Client: The target is a carboxypeptidase regulatory-like domain-containing protein from Planctomycetia: MVCGCGPKAPYDLAPVSGVVTLDGEPLAGGVVSFQPRADGDVAPGPGSTGRCDKSGQFTLQTIKGEPGAVVGAHHVRIYSHSSDQPVASDDDRAGAPRERVPARYNYQSDLTADVPAAGIEQLQYDLKTEASGDES

My starting design is this minibinder: RREIRRELREIRRELRRMRRQLRGLSRREREQLRPPVEDMENNEEQFVQEVLQDPEEEGEEELERYMRNFRRWFEIFKEIFYNFIRRNR

In silico complex, binder last:
């Protein structure tokens, strides 16, 4: 009775939520990206994202919209921009909003997170625009 | 339905276009954008594999919902990518 189980689903999802601040202020409209890291020979599964509300709080969903993120290790990127907010139609500078979060938290991020099977609530990301004390 | 496959081909085509634009960037810019583009590519491959490998009509409404969510995710990161390019010009 072996069904064609060749399904992929060797990954489990767990709930993930938290809050992001930038220099102490909620990162309203920010985008948090959790991308599962491959464990050598195991396919990592889908990434997850969450959008920060006006209090900076976010809840992750997979790229398919399933609540949570894959259990395991993730690479984290955080951006200040949200595509859901139409900018006031200033005729001048409505084109490309500036990324306010430093590249070390997004394009060049080395942030990581481990998502346990029970999930994570109340993650806290306190981001700083100034790289104080780090000269490397 | 076959419309999902058509949308996925369009997204893959857009990802290839974005990947090609990396070649026109400076080495520093390319290194900044390449990792997030790779994440986008990995997620697209994961999504396509799940849709093609389990295309049963069971959950046809689910597949449409999945496609809407995937498109929404894609548009967010496409905008992030092009905002970077426009700001570095």
């Amino acid at each position: 009775m072996v069904c064609g189980c060749g399904p992929k689903a060797p990954y489990d999802l767990a709930p993930v939520s938290g809050v992001v601040t930038l220099d102490g202020e909620p990162l309203a409209g920010g985008v948090v990206s959790f991308q599962p890291r491959a464990d050598g020979d195991v396919a990592p599964g889908p990434g997850s994202t969450g959008r920060c509300d006006k209090s900076g709080q976010f809840t992750l969903q997979t790229i398919k919209g399933e609540p949570g993120a894959v259990v395991g290790a993730h690479h984290v990127r955080i951006y200040s921009h949200s595509s859901d907010q139409p900018v006031a139609s200033d005729d001048d500078r409505a084109g490309a909003p500036r990324e306010r979060v430093p590249a070390r938290y997004n394009y060049q991020s080395d942030l990581t997170a481990d998502v346990p099977a029970a999930g994570i609530e109340q993650l806290q990301y306190d981001l700083k625009t100034e790289a104080s004390g780090d000269e490397s | 339905r076959r419309e999902i496959r058509r949308e996925l081909r369009e997204i893959r085509r857009e990802l290839r276009r974005m990947r090609r634009q990396l070649r026109g960037l400076s080495r520093r810019e390319r290194e900044q954008l390449r990792p997030p583009v790779e994440d986008m590519e990995n997620n697209e491959e994961q999504f396509v594999q799940e849709v093609l490998q389990d295309p049963e009509e069971e959950g046809e409404e689910e597949l449409e919902r999945y496609m809407r969510n995937f498109r929404r995710w894609f548009e967010i990161f496409k905008e992030i990518f092009y905002n970077f390019i426009r700001r570095n010009r």

Where do they meet?

Consultant: The binder's second and third helices cover target strands bearing Val31, Gln35, Thr49, Arg77 and Tyr79, and loops bearing Tyr11, Ile63, Lys64 and Tyr107. Every structure and binding change here is a computational prediction, not an observation. Each mutant is built on the incumbent, the best binder so far, and its substitutions carry forward only if it improves on it.

Client: Should I prioritize tyrosine in place of Asp39, lysine in place of Glu50 and aspartate in place of Asn83?

Consultant: No, predicted binding falls sharply. Tyr39 gains packing but gives up the salt bridge to target Arg77. Glu50 pairs with target Lys64 and hydrogen-bonds to target Tyr11, whereas Lys50 puts like charges together. Asp83 leaves target Pro97, and the binder shifts. The lost charge pairs are plausible causes.

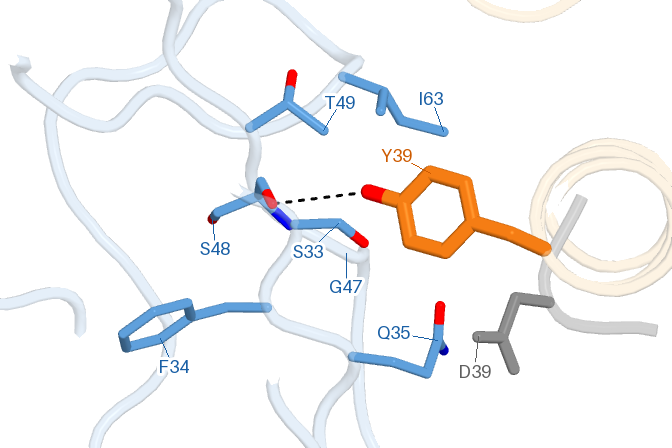
Tyrosine in place of Asp39 near target Gln35, Thr49 and Ile63, with the old side chain gray, the new orange and the target blue. Each close-up shows one of several predicted models, with close polar atoms joined by dashes; some don't hold up in repeat predictions, and the text doesn't count them.

Client: Rate methionine in place of Gln32 and Arg87, tyrosine in place of Trp73 and histidine in place of Phe77.

Consultant: Beneficial, by prediction, making this the incumbent. Met87 still lies against target Arg98 but without arginine's positive charge, which may relieve repulsion. Met32 keeps target Tyr107 and Gln108. The smaller rings touch less, Tyr73 retaining target Ile63 and His77 target Thr49. No substitution can be credited alone.

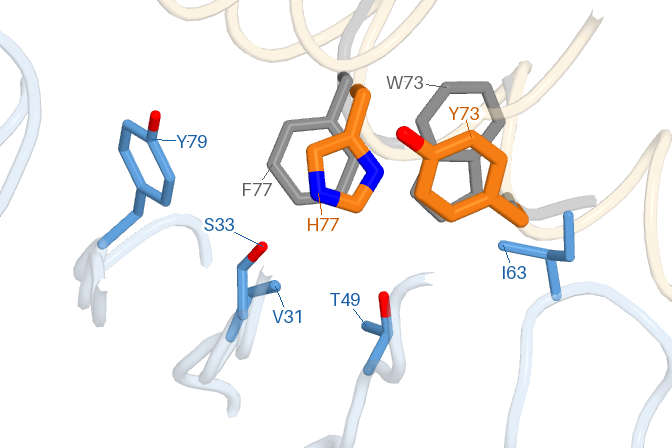
Histidine in place of Phe77 and tyrosine in place of Trp73, near target Thr49 and Ile63.

Client: Is binding worse or better with glycine in place of Pro35, asparagine in place of Gln49, leucine in place of Ile80 and threonine in place of Asn83?

Consultant: Neither; predicted binding is about the same. Leu80 loses target Val31 but stays on Tyr79. Thr83 trades a hydrogen bond to target His81 for contact with Arg98. Asn49 leaves target Lys8, and position 35 remains marginal.

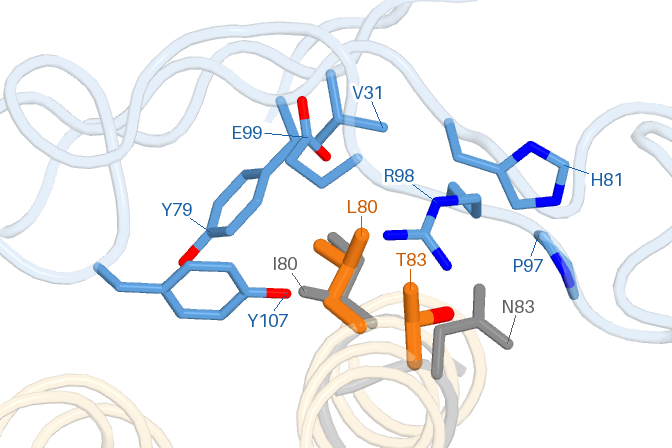
Leucine in place of Ile80 and threonine in place of Asn83, near target Tyr79, His81 and Arg98.

Client: Should I prioritize lysine in place of Met32, tryptophan in place of Glu50 and phenylalanine in place of Asn69?

Consultant: No, modelled binding falls. Trp50 rests on target Lys64 but has no carboxylate for that residue or Tyr11, a likely cost. Lys32 loses target Tyr107, and Phe69 cannot make asparagine's hydrogen bond to the target Lys64 backbone.

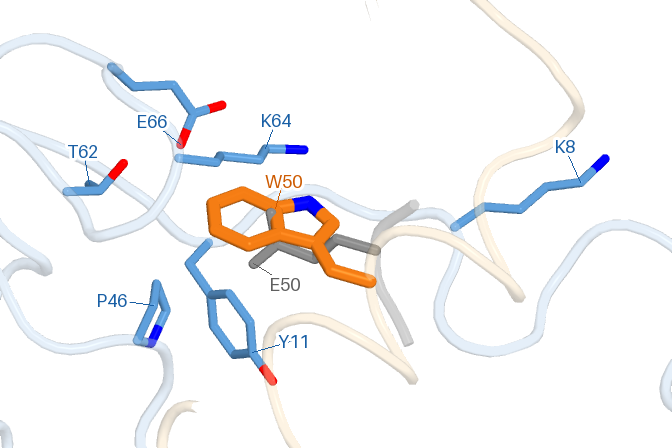
Tryptophan in place of Glu50, near target Tyr11, Lys64 and Glu66.

Client: Rate glutamine in place of Glu45, aspartate in place of Gln53, and leucine in place of Ile76 and Ile80.

Consultant: Most likely neutral, as predicted. Positions 45 and 53 make no lasting target contact. Both leucines reach target His81, while Leu76 loses Arg51 and Leu80 loses Val31. This patch seems to accept similarly sized hydrophobic side chains.

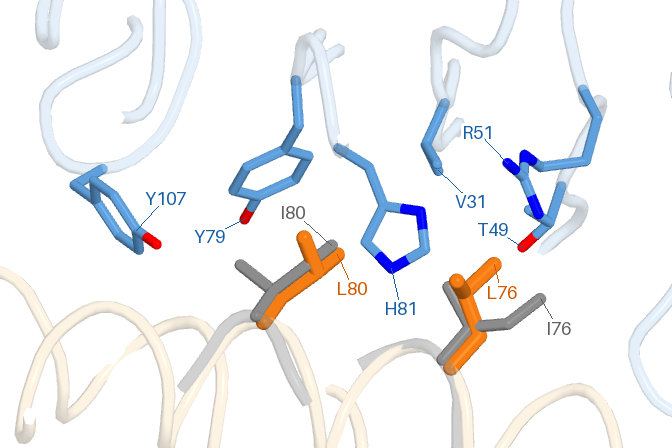
Leucine in place of Ile76 and Ile80, near target Val31, Tyr79 and His81.

Client: Is binding worse or better with leucine in place of Tyr66, tyrosine in place of Phe70 and His77, and histidine in place of Tyr73?

Consultant: Much worse, in the prediction. Yet His73 gains a hydrogen bond to target Thr49, Tyr77 bonds to target Ser33 and Gln35, and positions 66 and 70 keep their partners. Elsewhere, packing on target Arg77 and Tyr11 is lost. The new bonds may not repay the cost of burying polar groups.

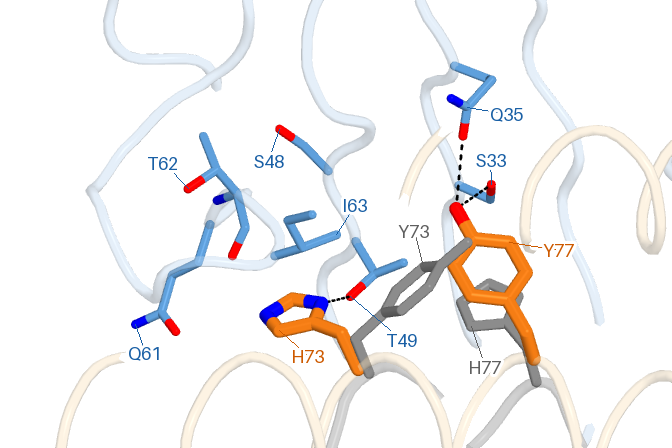
Histidine in place of Tyr73 and tyrosine in place of His77, near target Ser33, Gln35 and Thr49.

Client: Should I prioritize leucine in place of Met32, asparagine in place of Gln46, and tryptophan in place of Ile76 and Arg86?

Consultant: No, predicted binding drops steeply, with no reliable placement on the target. In the incumbent, Ile76 fits against target Val31 and Arg51, and Gln46 against target Gly45 and Pro46. Tryptophan might crowd the first patch and asparagine fall short of the second.

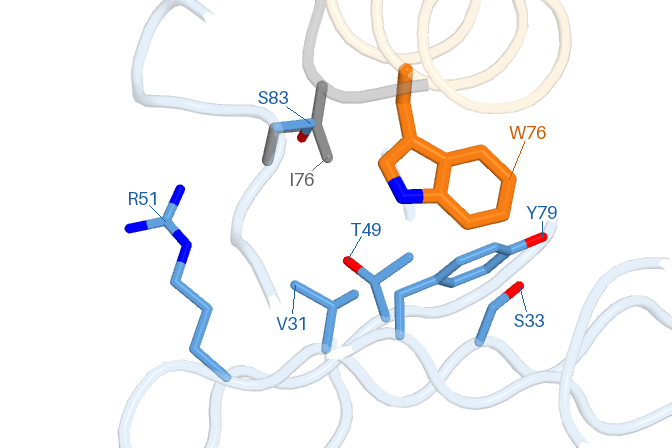
Tryptophan in place of Ile76, near target Val31, Arg51 and Tyr79.

Client: Rate glutamine in place of Pro35, methionine in place of Gln49 and isoleucine in place of Tyr66.

Consultant: Neutral, going by the model. Ile66 covers target Lys64 as tyrosine does, so a ring seems unnecessary. Gln35 settles against target Arg77, while Met49 leaves target Lys8.

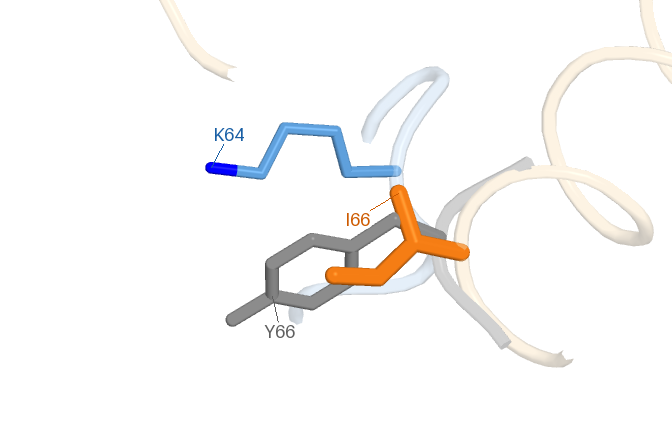
Isoleucine in place of Tyr66, beside target Lys64.

Client: Is binding worse or better with glutamine in place of Pro36, glycine in place of Gln46 and leucine in place of Phe70?

Consultant: Far worse, as modelled. Phe70 lies against target Ile63 and shares a backbone hydrogen bond with it; Leu70 only grazes it. Gln36 mostly loses target Arg77, and Gly46 has no side chain for the target's Gly45 and Pro46. The binder shifts, probably because several supports weaken together.

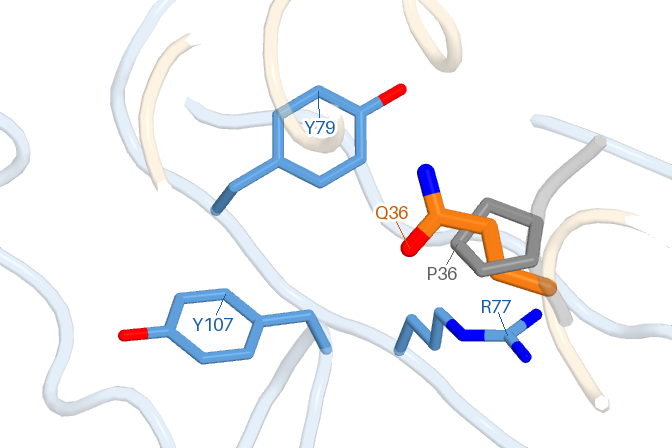
Glutamine in place of Pro36, near target Arg77, Tyr79 and Tyr107.

Client: Should I prioritize methionine in place of Gln46, isoleucine in place of Val48, valine in place of Glu79 and lysine in place of Arg86?

Consultant: No, expected binding declines. Val79 still touches target His81 but cannot hydrogen-bond to it, and Met46 trades target Pro46 for Tyr11. Lys86 gains a bond to the target Ala94 backbone, apparently too little to compensate. Position 48 stays off the interface.

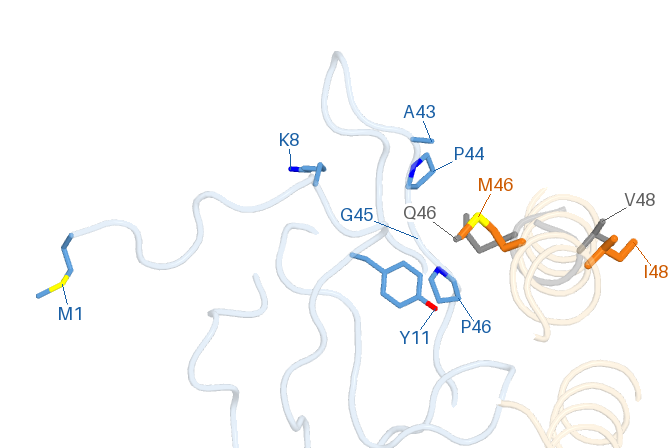
Methionine in place of Gln46 and isoleucine in place of Val48, with target Tyr11, Gly45 and Pro46.

Client: Rate lysine in place of Leu33, arginine in place of Asn43, tyrosine in place of Phe47 and asparagine in place of Gln49.

Consultant: Very harmful, by prediction; no dependable complex emerges. Asn43 hydrogen-bonds to target Gln35 and the Gly47 backbone, a spacing arginine may overshoot. Leu33 on target Tyr107 and Phe47 on target Lys64 also become more polar, so the cause is uncertain.

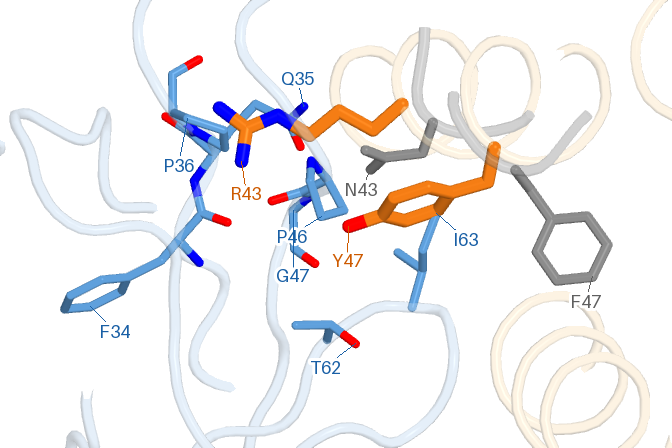
Arginine in place of Asn43 and tyrosine in place of Phe47, laid onto the incumbent's pose near target Gln35, Gly47 and Ile63.

Client: Is binding worse or better with aspartate in place of Asn43 and Glu50, and valine in place of Phe47 and Asn83?

Consultant: Predicted binding is much worse, and the binder's position is unresolved. Aspartate lacks the hydrogen-bond donor Asn43 can offer the target Gly47 backbone. Positions 47 and 50 both shorten beside target Lys64, and Val83's side chain cannot bond to target His81. Any could contribute.

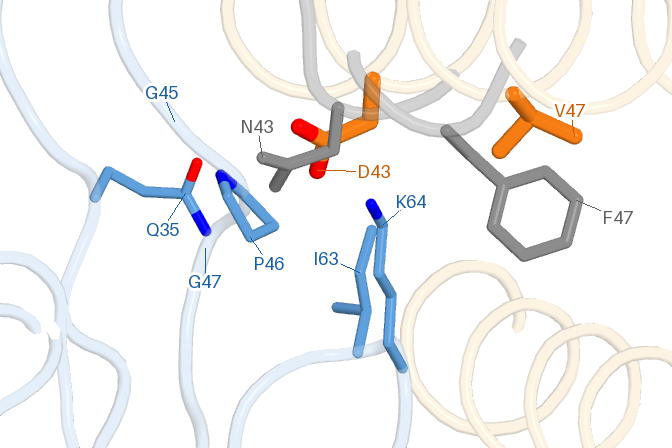
Aspartate in place of Asn43 and valine in place of Phe47, near target Gln35, Gly47 and Lys64.

Client: Should I prioritize serine in place of Pro35, phenylalanine in place of Gln53, and tryptophan in place of Asn69 and Ile80?

Consultant: No, computed binding falls. Trp80 leaves target Val31 and reaches Glu99, while Trp69 adds target Gln61 but loses the Lys64 backbone bond. Neighbors lose target Arg51 and rearrange around Thr49, suggesting excess bulk. Ser35 gains a hydrogen bond to target Arg77, and Phe53 stays clear.

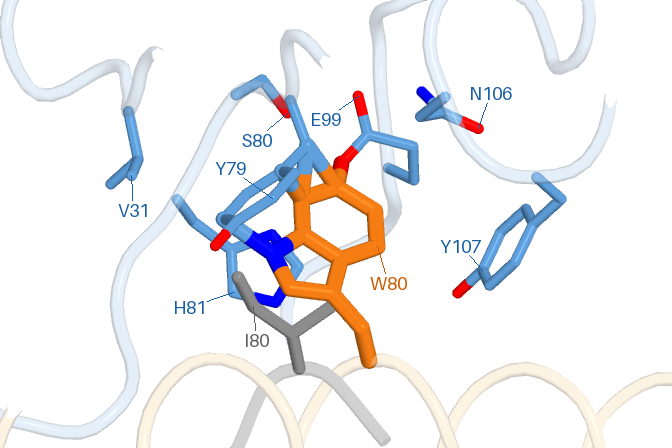
Tryptophan in place of Ile80, near target Val31, Tyr79 and Glu99.

Client: Rate arginine in place of Glu45, isoleucine in place of Glu58 and alanine in place of Asn69.

Consultant: Beneficial, in the prediction, and this becomes the incumbent. Ala69 still touches target Lys64, though the backbone bond and Gly65 contact go, and binder Glu50 now also packs against that lysine. Arg45 and Ile58 have no stable target partner. Alanine may favor the helix, but the contacts don't settle the cause.

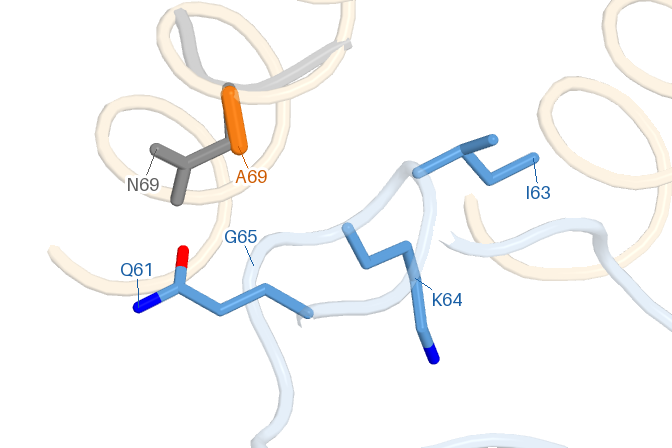
Alanine in place of Asn69, near target Ile63, Lys64 and Gly65.

Client: Is binding worse or better with isoleucine in place of Pro36, glutamate in place of Asp54 and aspartate in place of Tyr66?

Consultant: Neither; modelled binding is essentially unchanged. Ile36 keeps target Arg77 and adds Tyr107, Asp66 still lies against target Lys64, and Glu54 stays off the interface. A hydrogen bond appears at target Ser33 while one at His81 disappears, perhaps balancing out.

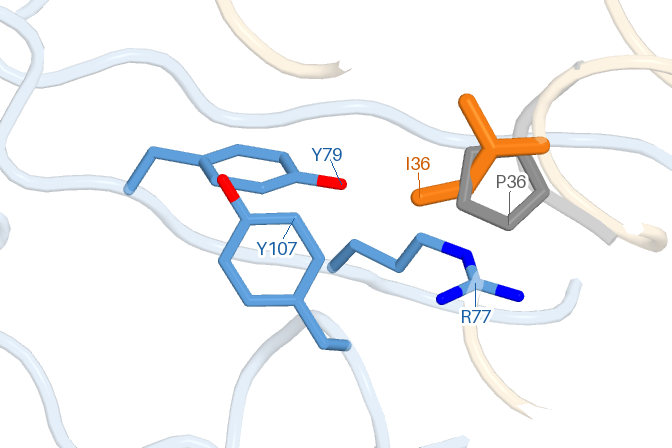
Isoleucine in place of Pro36, near target Arg77, Tyr79 and Tyr107.

Client: Should I prioritize tryptophan in place of Leu33, serine in place of Asp39 and Asn83, and valine in place of Phe47?

Consultant: No, predicted binding falls a long way. Trp33 keeps target Tyr107, but Ser39 loses the salt bridge to target Arg77, Val47 leaves target Lys64 and Ser83 leaves target His81. Binder Asn43 and Gln46 lose contacts too, suggesting a broad loosening.

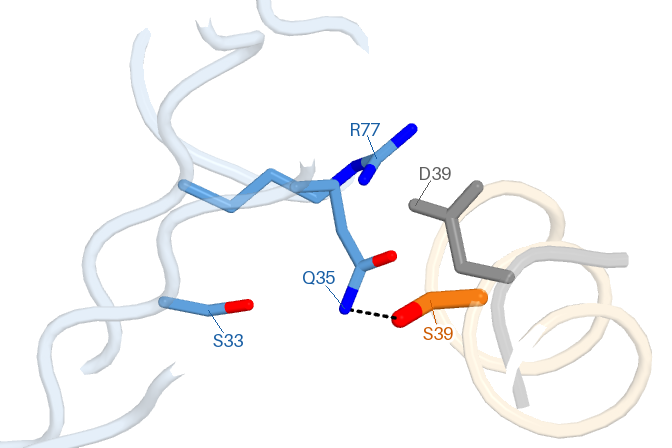
Serine in place of Asp39, near target Ser33, Gln35 and Arg77.

Client: Rate valine in place of Glu29, glutamate in place of Asp54 and aspartate in place of Tyr66.

Consultant: Strongly harmful, as computed, with no trustworthy binding arrangement. Glu54 and Asp66 are tolerated alongside Ile36, so suspicion falls on Val29 or the absence of Ile36. Glu29 has no persistent target partner, and the contacts don't explain the drop.

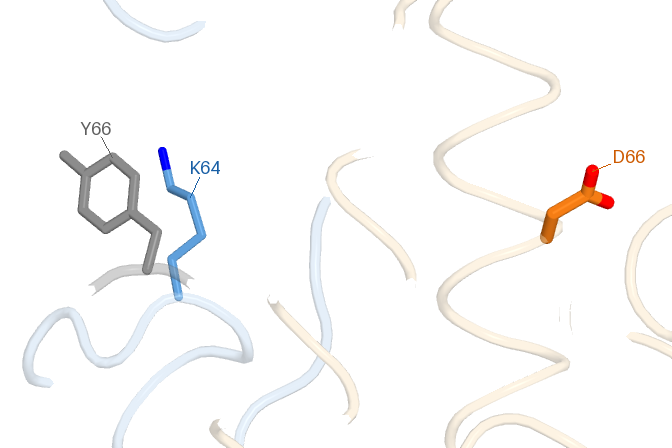
Aspartate in place of Tyr66, laid onto the incumbent's pose beside target Lys64.

Client: Is binding worse or better with phenylalanine in place of Leu33, aspartate in place of Glu50, and threonine in place of Glu57 and Ile80?

Consultant: Much worse, by prediction. Asp50 keeps the bonds to target Tyr11 and Lys64 but no longer packs on the tyrosine. Thr80 retains only target Tyr79, losing Val31, His81 and Tyr107, and that thinner hydrophobic cover may matter. Phe33 stays on target Tyr107, and Thr57 reaches target Cys5.

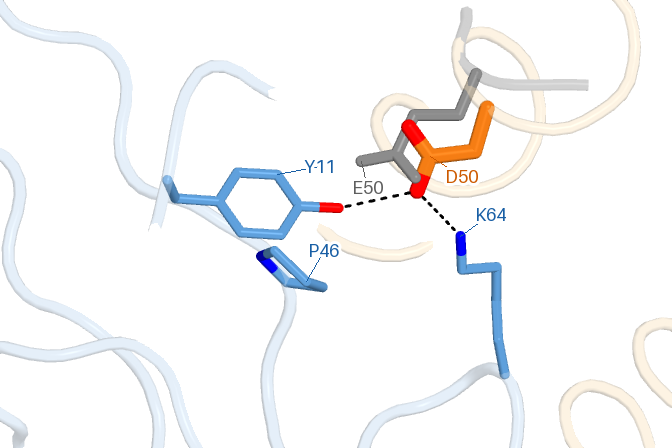
Aspartate in place of Glu50, near target Tyr11, Pro46 and Lys64.

Client: Should I prioritize aspartate in place of Asn43, histidine in place of Arg65 and Ile76, and lysine in place of Glu79?

Consultant: No, expected binding falls sharply, and the model cannot place the binder reliably. Asp43 again removes the amide facing target Gln35 and Gly47, a recurring suspect. However, His76 also puts a polar ring where isoleucine meets target Val31, and Lys79 reverses a charge beside target Ser83. Arg65 only brushes target Lys64.

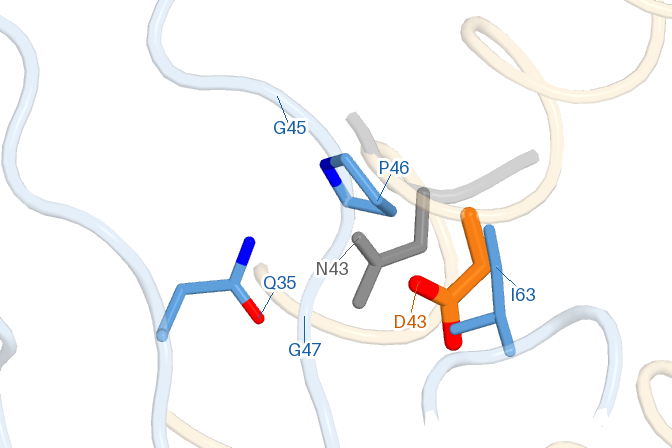
Aspartate in place of Asn43, laid onto the incumbent's pose near target Gln35, Gly47 and Ile63.

Client: Which design comes out best?

Consultant: The incumbent with Met32, Arg45, Ile58, Ala69, Tyr73, His77 and Met87. It is predicted to bind better than the start, with a confidently modelled interface: RREIRRELREIRRELRRMRRQLRGLSRREREMLRPPVEDMENNERQFVQEVLQDPEEIGEEELERYMRAFRRYFEIHKEIFYNFIRMNR

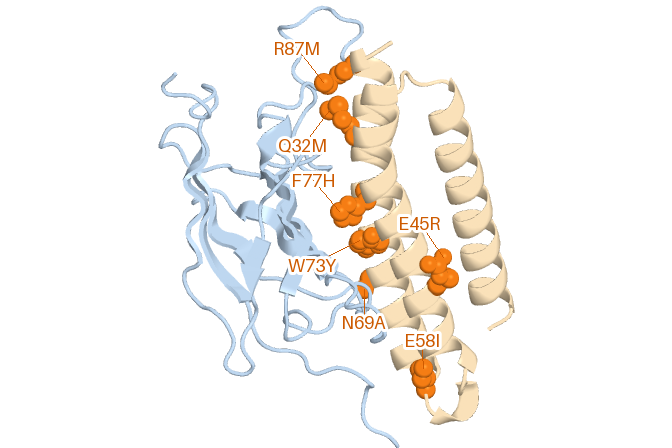
The final complex, target pale blue and binder pale orange, with side chains that differ from the start as orange spheres.

Client: What does this target want from a binder?

Consultant: The predictions favor a polar set on the second helix: Asp39 for target Arg77, Asn43 for target Gln35 and Gly47, Gln46 along target Gly45 and Pro46, and Glu50 for target Tyr11 and Lys64. Every mutant altering one of these fares worse, though always with other substitutions present.

They also favor hydrophobic cover: Phe47 on target Lys64, Phe70 and Tyr73 on target Ile63, isoleucine or leucine at 76 and 80 over target Val31 and Tyr79, and Met32, Leu33 and Phe84 around target Tyr107. Uncharged Met87 beside target Arg98 and small Ala69 each belong to an improving set, while binder positions 35, 49 and 66 look more permissive.

The changes they suggest avoiding are removing the acids at 39 and 50, charging position 43, shrinking Phe47 or Phe70, placing large rings at 69, 76 or 80, and making 76 or 80 polar.